The target is a CULT domain-containing protein from a Leptospiraceae bacterium.

Target sequence: MRLIPLAEQKPGSEYPDAVRELLRSRNTKLRDAEETRELHQKERSEYAPWLVCARCAEPITMPENACSVDGRHRHICTNPQGITFEIGCFTQAPGVQTVGPEIIEHTWFAHYAWRIALCSRCHTHLGWCYTQERSADTDTLTKFAGLILNRLRAGNMPGSFS

Starting nanobody, numbered sequentially along the chain: QVQLQESGGGLVQAGGSLRLSCAASGSTSGINFIGWYRQAPGKEREFVAGIRKDGRTSYADSVKGRFTISRDNDTVYLQMNSLKPEDTAVYYCAAKVIRDPYYQYVYEYWGQGTQVTVSS

Predicted starting complex, target first:
Amino acid sequence: MRLIPLAEQKPGSEYPDAVRELLRSRNTKLRDAEETRELHQKERSEYAPWLVCARCAEPITMPENACSVDGRHRHICTNPQGITFEIGCFTQAPGVQTVGPEIIEHTWFAHYAWRIALCSRCHTHLGWCYTQERSADTDTLTKFAGLILNRLRAGNMPGSFS
Amino acid sequence: QVQLQESGGGLVQAGGSLRLSCAASGSTSGINFIGWYRQAPGKEREFVAGIRKDGRTSYADSVKGRFTISRDNDTVYLQMNSLKPEDTAVYYCAAKVIRDPYYQYVYEYWGQGTQVTVSS
């Protein structure tokens, strides 16, 4: 059994962040704002950013699918064996497959049943898919994925074709 | 607990073939998936091929058409054909185990690895 520590092994100074990447794209030689907008949309269409399985690079979800559940995107959750995960919530995760029945016991999100979610290619455990037990509240998501964030990495894939 | 023992590695010329075996023992009834992974010196471990409990298989793009994974009971085989020097690595077998649906966890068990060396 392996726990993936959340310790600050790299306090993020050398990894390009979103601000640094935005500044690099603004320093390219573009002619005007309209041309720049069209180039960015074209680049997004061809090289859509993905969150991929850290072990096999299977595309799992896109960052724009990130969502909040119970007021937060990121949650620190501990299972019945005492293993702690940092998960992020996503409206969909097309790169996972679920296994097992829907289970309400020990759920981290009230009124949501969970199923184990595995990478569809290499079966790395990537998190859980949640389905609302009953649609008792129209202001909440019917379903979402809670993905273990340190088992994903950023990846760029041409387009959104599989 | 699950124990995995790899065998079948060795030295082979480019274009040749090898067959790796992964024998699983112990509490094997909960095994959901057995996969092969490889790690070349100075590189991260990468997925090669896997077989699900229901018999469906998956492959890394770099090995599709050349490698075939199969299972006979608790032994998983990786037939490696048309080997290239870039296939040189330590090959590891790993099992993904779901024992109790209420644990919200998947266990991983790893073998010790077997060396595959492809000379040009």

All structures and binding effects described here are computed, and none is measured.

## Step 1: Y59F

The binder's Tyr59, in CDR2, only grazes target Arg121. With Y59F, predicted binding is about the same, so the starting design remains the current lead. Phenylalanine makes the same marginal contact, suggesting that the hydroxyl contributes little.

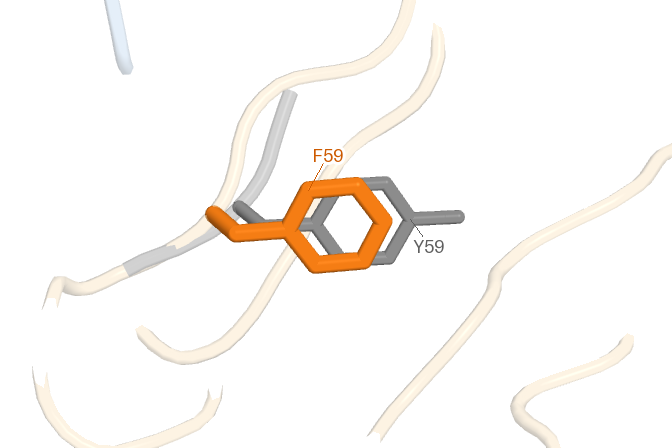
Y59F, with the old side chain in gray and the new one in orange; target residues, blue in these close-ups, are too distant to be drawn here. These views use one predicted model apiece and draw its polar contacts as dashes; a bond that most other predictions lack is treated as absent in the text.

## Step 2: P101I and Y102L

In the binder's CDR3, Pro101 skims target Ile103 and Trp114, while Tyr102 rests against target Ile103 and Glu105. The double mutant is predicted to bind better and becomes the current lead. Both new side chains meet target Ile103, and binder Gln104 and Trp110 gain contacts with target Pro80 and Arg55, respectively. Aliphatic groups plausibly suit the greasy Ile103 surface, though neither mutation can be credited alone.

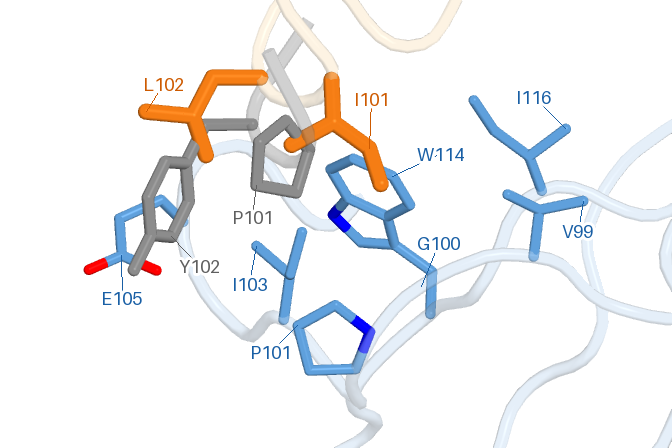
P101I and Y102L beside target Pro101, Ile103, Glu105 and Trp114.

## Step 3: Q104V

Binder Gln104, in CDR3, sits among target Pro80, His106, Trp108, Trp114 and Trp128 and hydrogen-bonds to the His106 backbone. Q104V gives a much poorer predicted binder. Valine touches only target Asn79 and Trp114. It is probably too short to fill this tryptophan-lined pocket, and its side chain cannot hydrogen-bond.

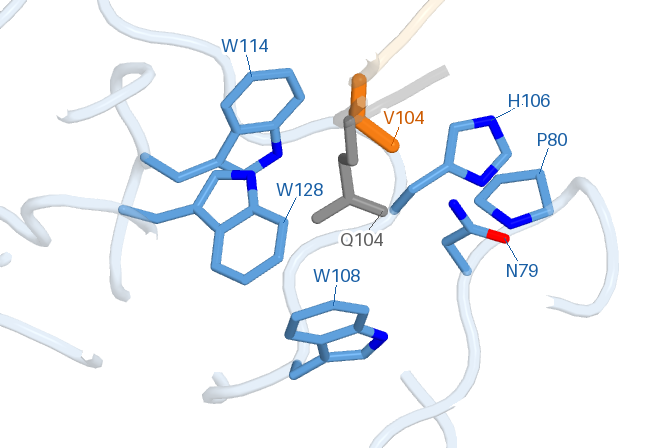
Q104V among target Asn79, Pro80, His106, Trp108, Trp114 and Trp128.

## Step 4: I98W and Y109M

Both mutations lie in CDR3, where binder Ile98 leans on target Val99 and Tyr109 has no consistent partner. The pair is predicted to bind much worse. Trp98 reaches target Leu118 as well as Val99, but binder Asn32 loses its hydrogen bond to target His123, and contacts with target Pro80 and Phe85 disappear. The bulky indole may displace the loop, although Met109, also without a partner, could share the blame.

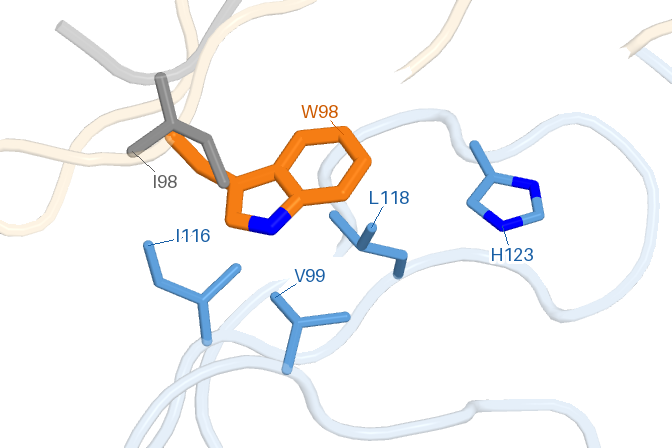
I98W near target Val99, Ile116, Leu118 and His123.

## Step 5: F33M and Y109K

Binder Phe33, in CDR1, lies against target Cys122 and His123, whereas Tyr109 makes no lasting contact. Together, these mutations yield a far poorer predicted binder. Met33 keeps the same partners and Lys109 finds none, so their own contacts do not explain the drop. Elsewhere, the binder's contact with target Pro80 is lost, as is that between its Trp110 and target Arg55.

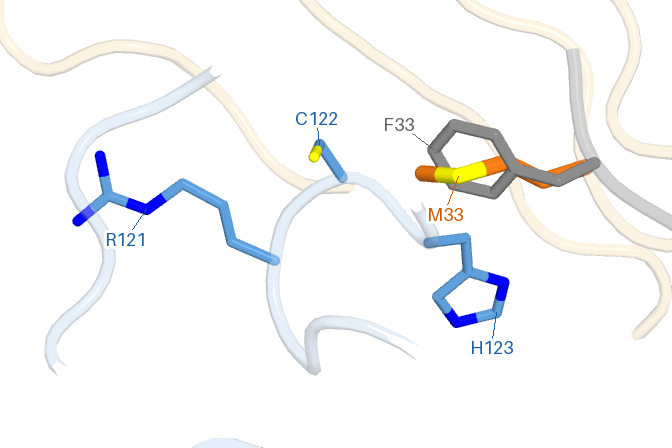
F33M beside target Arg121, Cys122 and His123.

## Step 6: F33L and Y107R

This step pairs another replacement of binder Phe33, the neighbor of target Cys122 and His123, with one of CDR3 Tyr107, which brushes target Gln81. The variant is predicted to bind far worse. Leu33 retains only His123, Arg107 has no stable partner, and CDR3 loses touch with target Pro80 and Phe85. Either mutation could be responsible.

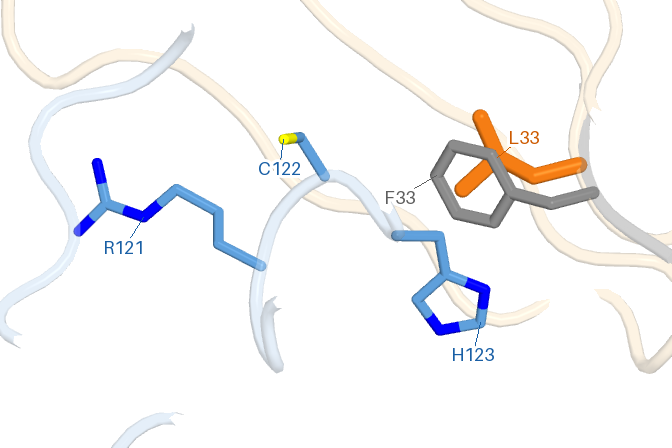
F33L beside target Arg121, Cys122 and His123.

## Step 7: S58D and I98Q

Binder Ser58, in CDR2, touches target Arg121 and hydrogen-bonds to its backbone, while Ile98 contacts target Val99. The result is a much poorer predicted binder. Asp58 loses the hydrogen bond and forms no salt bridge despite the nearby arginine. Gln98 only skims target Val99 and Ile116. A polar amide probably suits that nonpolar patch badly, but the two effects cannot be separated.

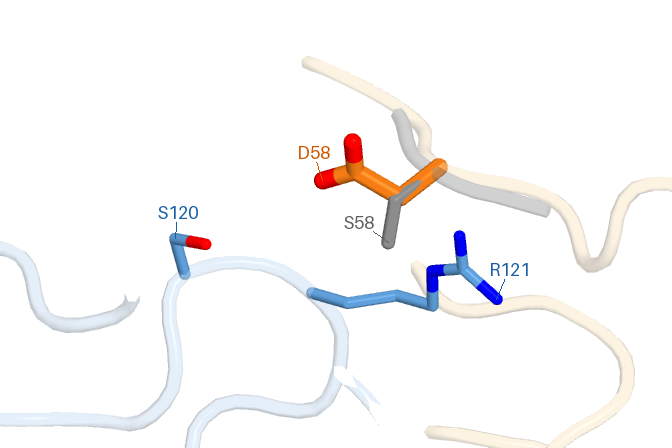
S58D near target Ser120 and Arg121.

## Step 8: Y103G and Q104D

Binder Tyr103, in CDR3, touches target Gln81 and hydrogen-bonds through its backbone to target Asn79; Gln104 occupies the tryptophan pocket. With both replaced, the design is predicted to bind much worse. Gly103 loses the Asn79 bond, and Asp104 keeps only target Trp114. Glycine may loosen the loop, and a short, charged side chain is likely ill suited to an aromatic cavity.

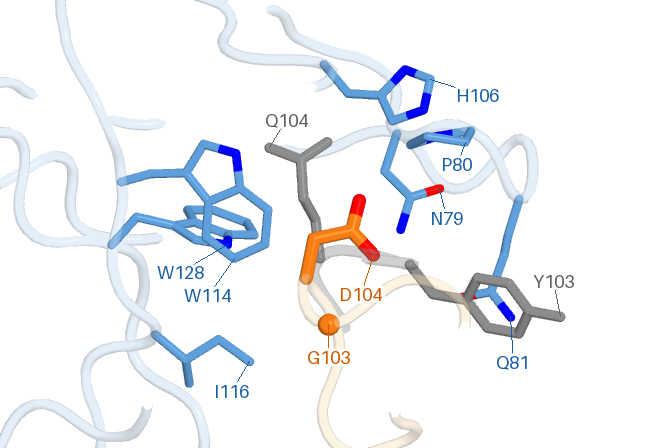
Y103G and Q104D near target Asn79, Gln81, His106, Trp114 and Trp128.

## Step 9: Q104H and Y109E

Here binder Gln104, with its pocket contacts and bond to target His106, changes along with the unengaged Tyr109. This combination is a poorer predicted binder, by a smaller margin than the earlier Gln104 variants. His104 still meets target Trp108, Trp114 and Trp128 but loses Pro80 and the His106 bond. It may fill the pocket better than valine or aspartate, though Glu109, which has no regular contact, clouds the comparison.

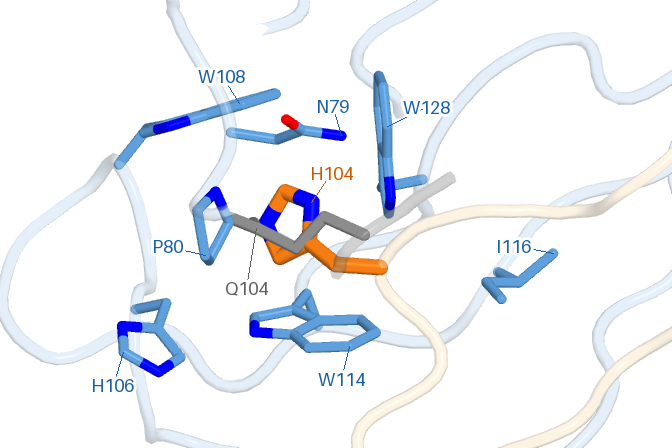
Q104H among target Asn79, Pro80, His106, Trp108, Trp114 and Trp128.

## Step 10: N32G

In the current lead, CDR1 Asn32 hydrogen-bonds to target His123. The N32G variant is predicted to bind far worse. Glycine scarcely reaches the histidine, and binder Gln104 lets go of target Pro80. The missing hydrogen bond is a likely cause, perhaps compounded by a more flexible CDR1.

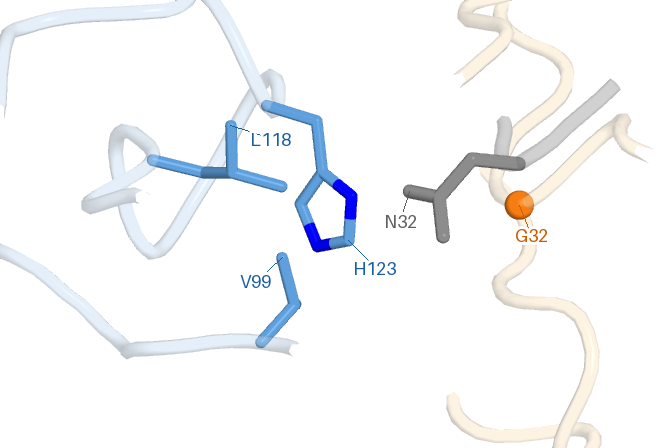
N32G near target Val99, Leu118 and His123.

## Step 11: Y105G

Binder Tyr105, in CDR3, covers target Ile83 and Phe85. Y105G makes a poorer predicted binder. Glycine leaves both behind and has only slight contact with target Ile116 and His125, while binder Leu102 slips off target Ile103. The ring appears to bury a useful hydrophobic patch and may also steady the loop.

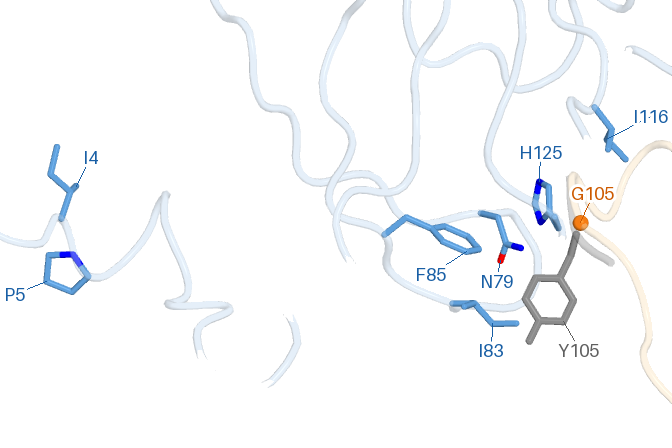
Y105G near target Asn79, Ile83, Phe85, Ile116 and His125.

## Step 12: L102R

Binder Leu102 sits against target Ile103. With arginine in its place, the design is predicted to bind much worse. Arg102 grazes several target residues without settling against any, and makes no salt bridge with target Glu105. Leucine and the original tyrosine both make close contact with Ile103, so this position seems to need a hydrophobic surface more than a charge.

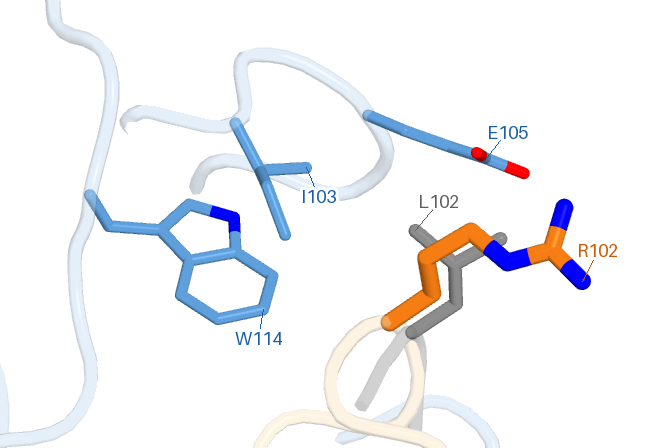
L102R near target Ile103, Glu105 and Trp114.

## Step 13: K96R and Y107R

Binder Lys96, in CDR3, touches target His123 and lies near the like-charged target Arg55; Tyr107 lightly touches target Gln81. The double mutant is a far poorer predicted binder. Arg96 gains hydrogen bonds to the backbone of target Cys122 and His123, but remains close to Arg55, which loses its contacts with binder Tyr37 and Trp110. Arg107 again finds no partner. Its presence in both this step and step 6 makes it suspect, without proving it the cause.

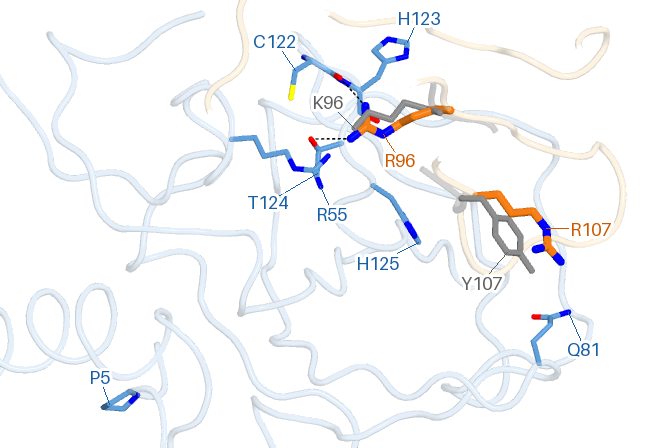
K96R and Y107R with target Arg55, Gln81, Cys122, His123 and Thr124.

## Step 14: I98L

I98L swaps binder Ile98, which contacts target Val99, for its isomer. The variant is predicted to bind far worse. Leucine still touches Val99, so the local contacts offer little explanation. Binder Gln104 does lose target Pro80, hinting that isoleucine's branching near the backbone helps shape CDR3. That would also fit the tryptophan and glutamine variants.

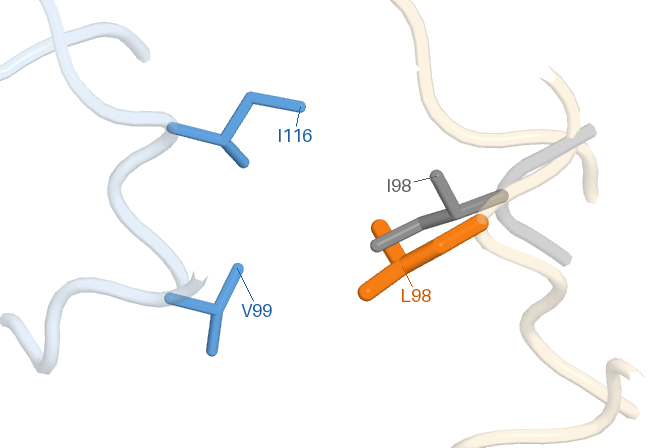
I98L beside target Val99 and Ile116.

## Step 15: N32G and Y107W

Binder Asn32 hydrogen-bonds to target His123, and Tyr107 lies at the fringe of target Gln81. Mutating both gives a poorer predicted binder, though the loss is smaller than with N32G alone. Gly32 has no persistent contact, and Trp107 merely brushes Gln81. Tryptophan may therefore offset some of the damage, in a way its contacts do not reveal.

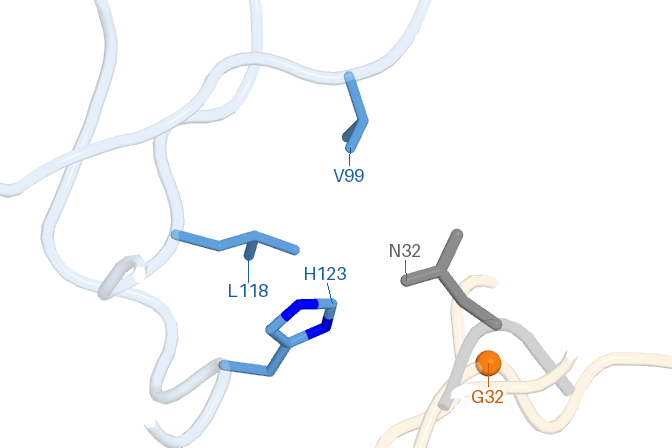
N32G near target Val99, Leu118 and His123.

## Step 16: Y103D

Binder Tyr103 rests against target Gln81, with its backbone hydrogen-bonded to target Asn79. The Y103D variant is predicted to bind better and becomes the current lead. Aspartate keeps both interactions and adds a hydrogen bond to Gln81, whose amide is a natural partner for a carboxylate. The backbones of binder Gln104 and Phe47 also gain bonds to target Asn79 and Arg55, respectively. This polar edge seems to reward hydrogen bonding over aromatic bulk.

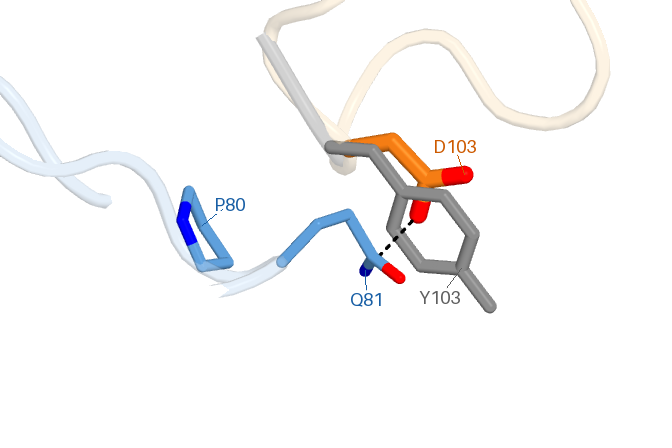
Y103D beside target Pro80 and Gln81.

## Step 17: F33A and K96Y

Binder Phe33 contacts target Cys122 and His123, while Lys96 touches His123 close to target Arg55. Predicted binding is essentially unchanged, and the current lead stands. Ala33 keeps only His123, and binder Asn32 loses its hydrogen bond. However, Tyr96 replaces the like-charge pairing with a hydrogen bond to Arg55, and binder Tyr37 bonds to the Cys122 backbone. Gains and losses may cancel.

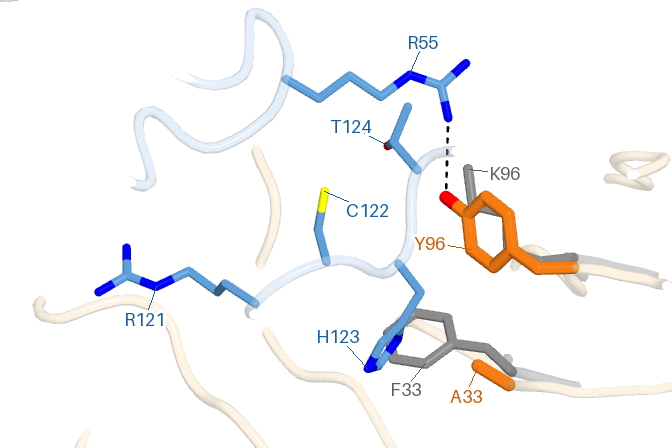
F33A and K96Y with target Arg55, Arg121, Cys122, His123 and Thr124.

## Step 18: S58D and E108P

Binder Ser58 hydrogen-bonds to the backbone of target Arg121, and CDR3 Glu108 forms a salt bridge with target Arg55. This pair of mutations is predicted to bind much worse. The modelled placement is too uncertain to assign new contacts. Proline cannot form the salt bridge and may distort CDR3, while Asp58 already appeared in the unfavorable step 7.

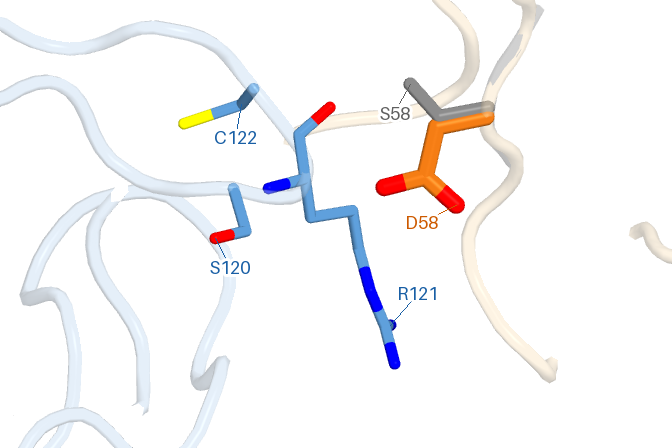
S58D near target Ser120, Arg121 and Cys122, with the variant laid onto the earlier design's pose.

## What the target favors

The best design comes from step 16 and carries P101I, Y102L and Y103D. It is predicted to bind far better than the start, with a confidently modelled interface.

Final sequence: QVQLQESGGGLVQAGGSLRLSCAASGSTSGINFIGWYRQAPGKEREFVAGIRKDGRTSYADSVKGRFTISRDNDTVYLQMNSLKPEDTAVYYCAAKVIRDILDQYVYEYWGQGTQVTVSS

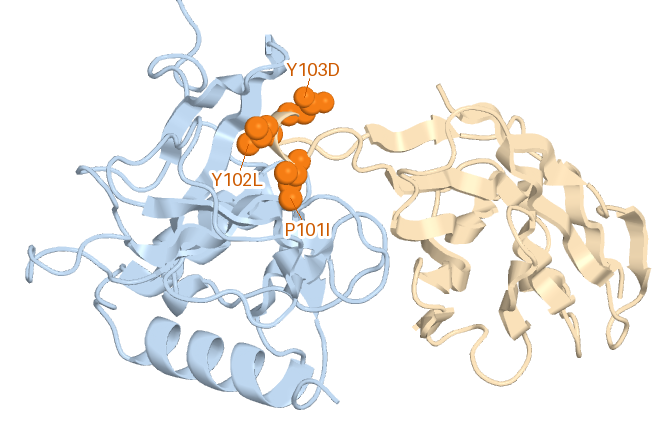
The final complex, with the target in pale blue, the binder in pale orange and the side chains that differ from the start as orange spheres.

The predictions favor a CDR3 with glutamine at binder position 104, reaching into the pocket of target Trp108, Trp114 and Trp128. The His106 bond is not seen in the final model, so fit may matter more than that bond. Around it, they favor aliphatic side chains at 101 and 102 against target Ile103, and a small hydrogen-bond acceptor at 103 for target Gln81. They also favor keeping Tyr105 over target Ile83 and Phe85, and specifically isoleucine at 98 against target Val99.

Beyond that region, the favored design uses Asn32 to bond to target His123, Ser58 to bond to the Arg121 backbone, and Glu108 to pair with target Arg55. Binder Asp61 bridges to Arg121 too, but does so in many poorer variants, making that contact a weak guide. Phenylalanine at 59 is tolerated, as are Ala33 and Tyr96 together.

The predictions argue against glycine at binder positions 32 and 105, arginine at 102, and replacing Ile98 or Gln104. Asp58, Arg107, Pro108 and replacements of Tyr109 also warrant caution, though they appear only in double mutants. Above all, they disfavor adding a charge simply because an opposite one is nearby: neither Asp58 nor Arg102 shows a salt bridge.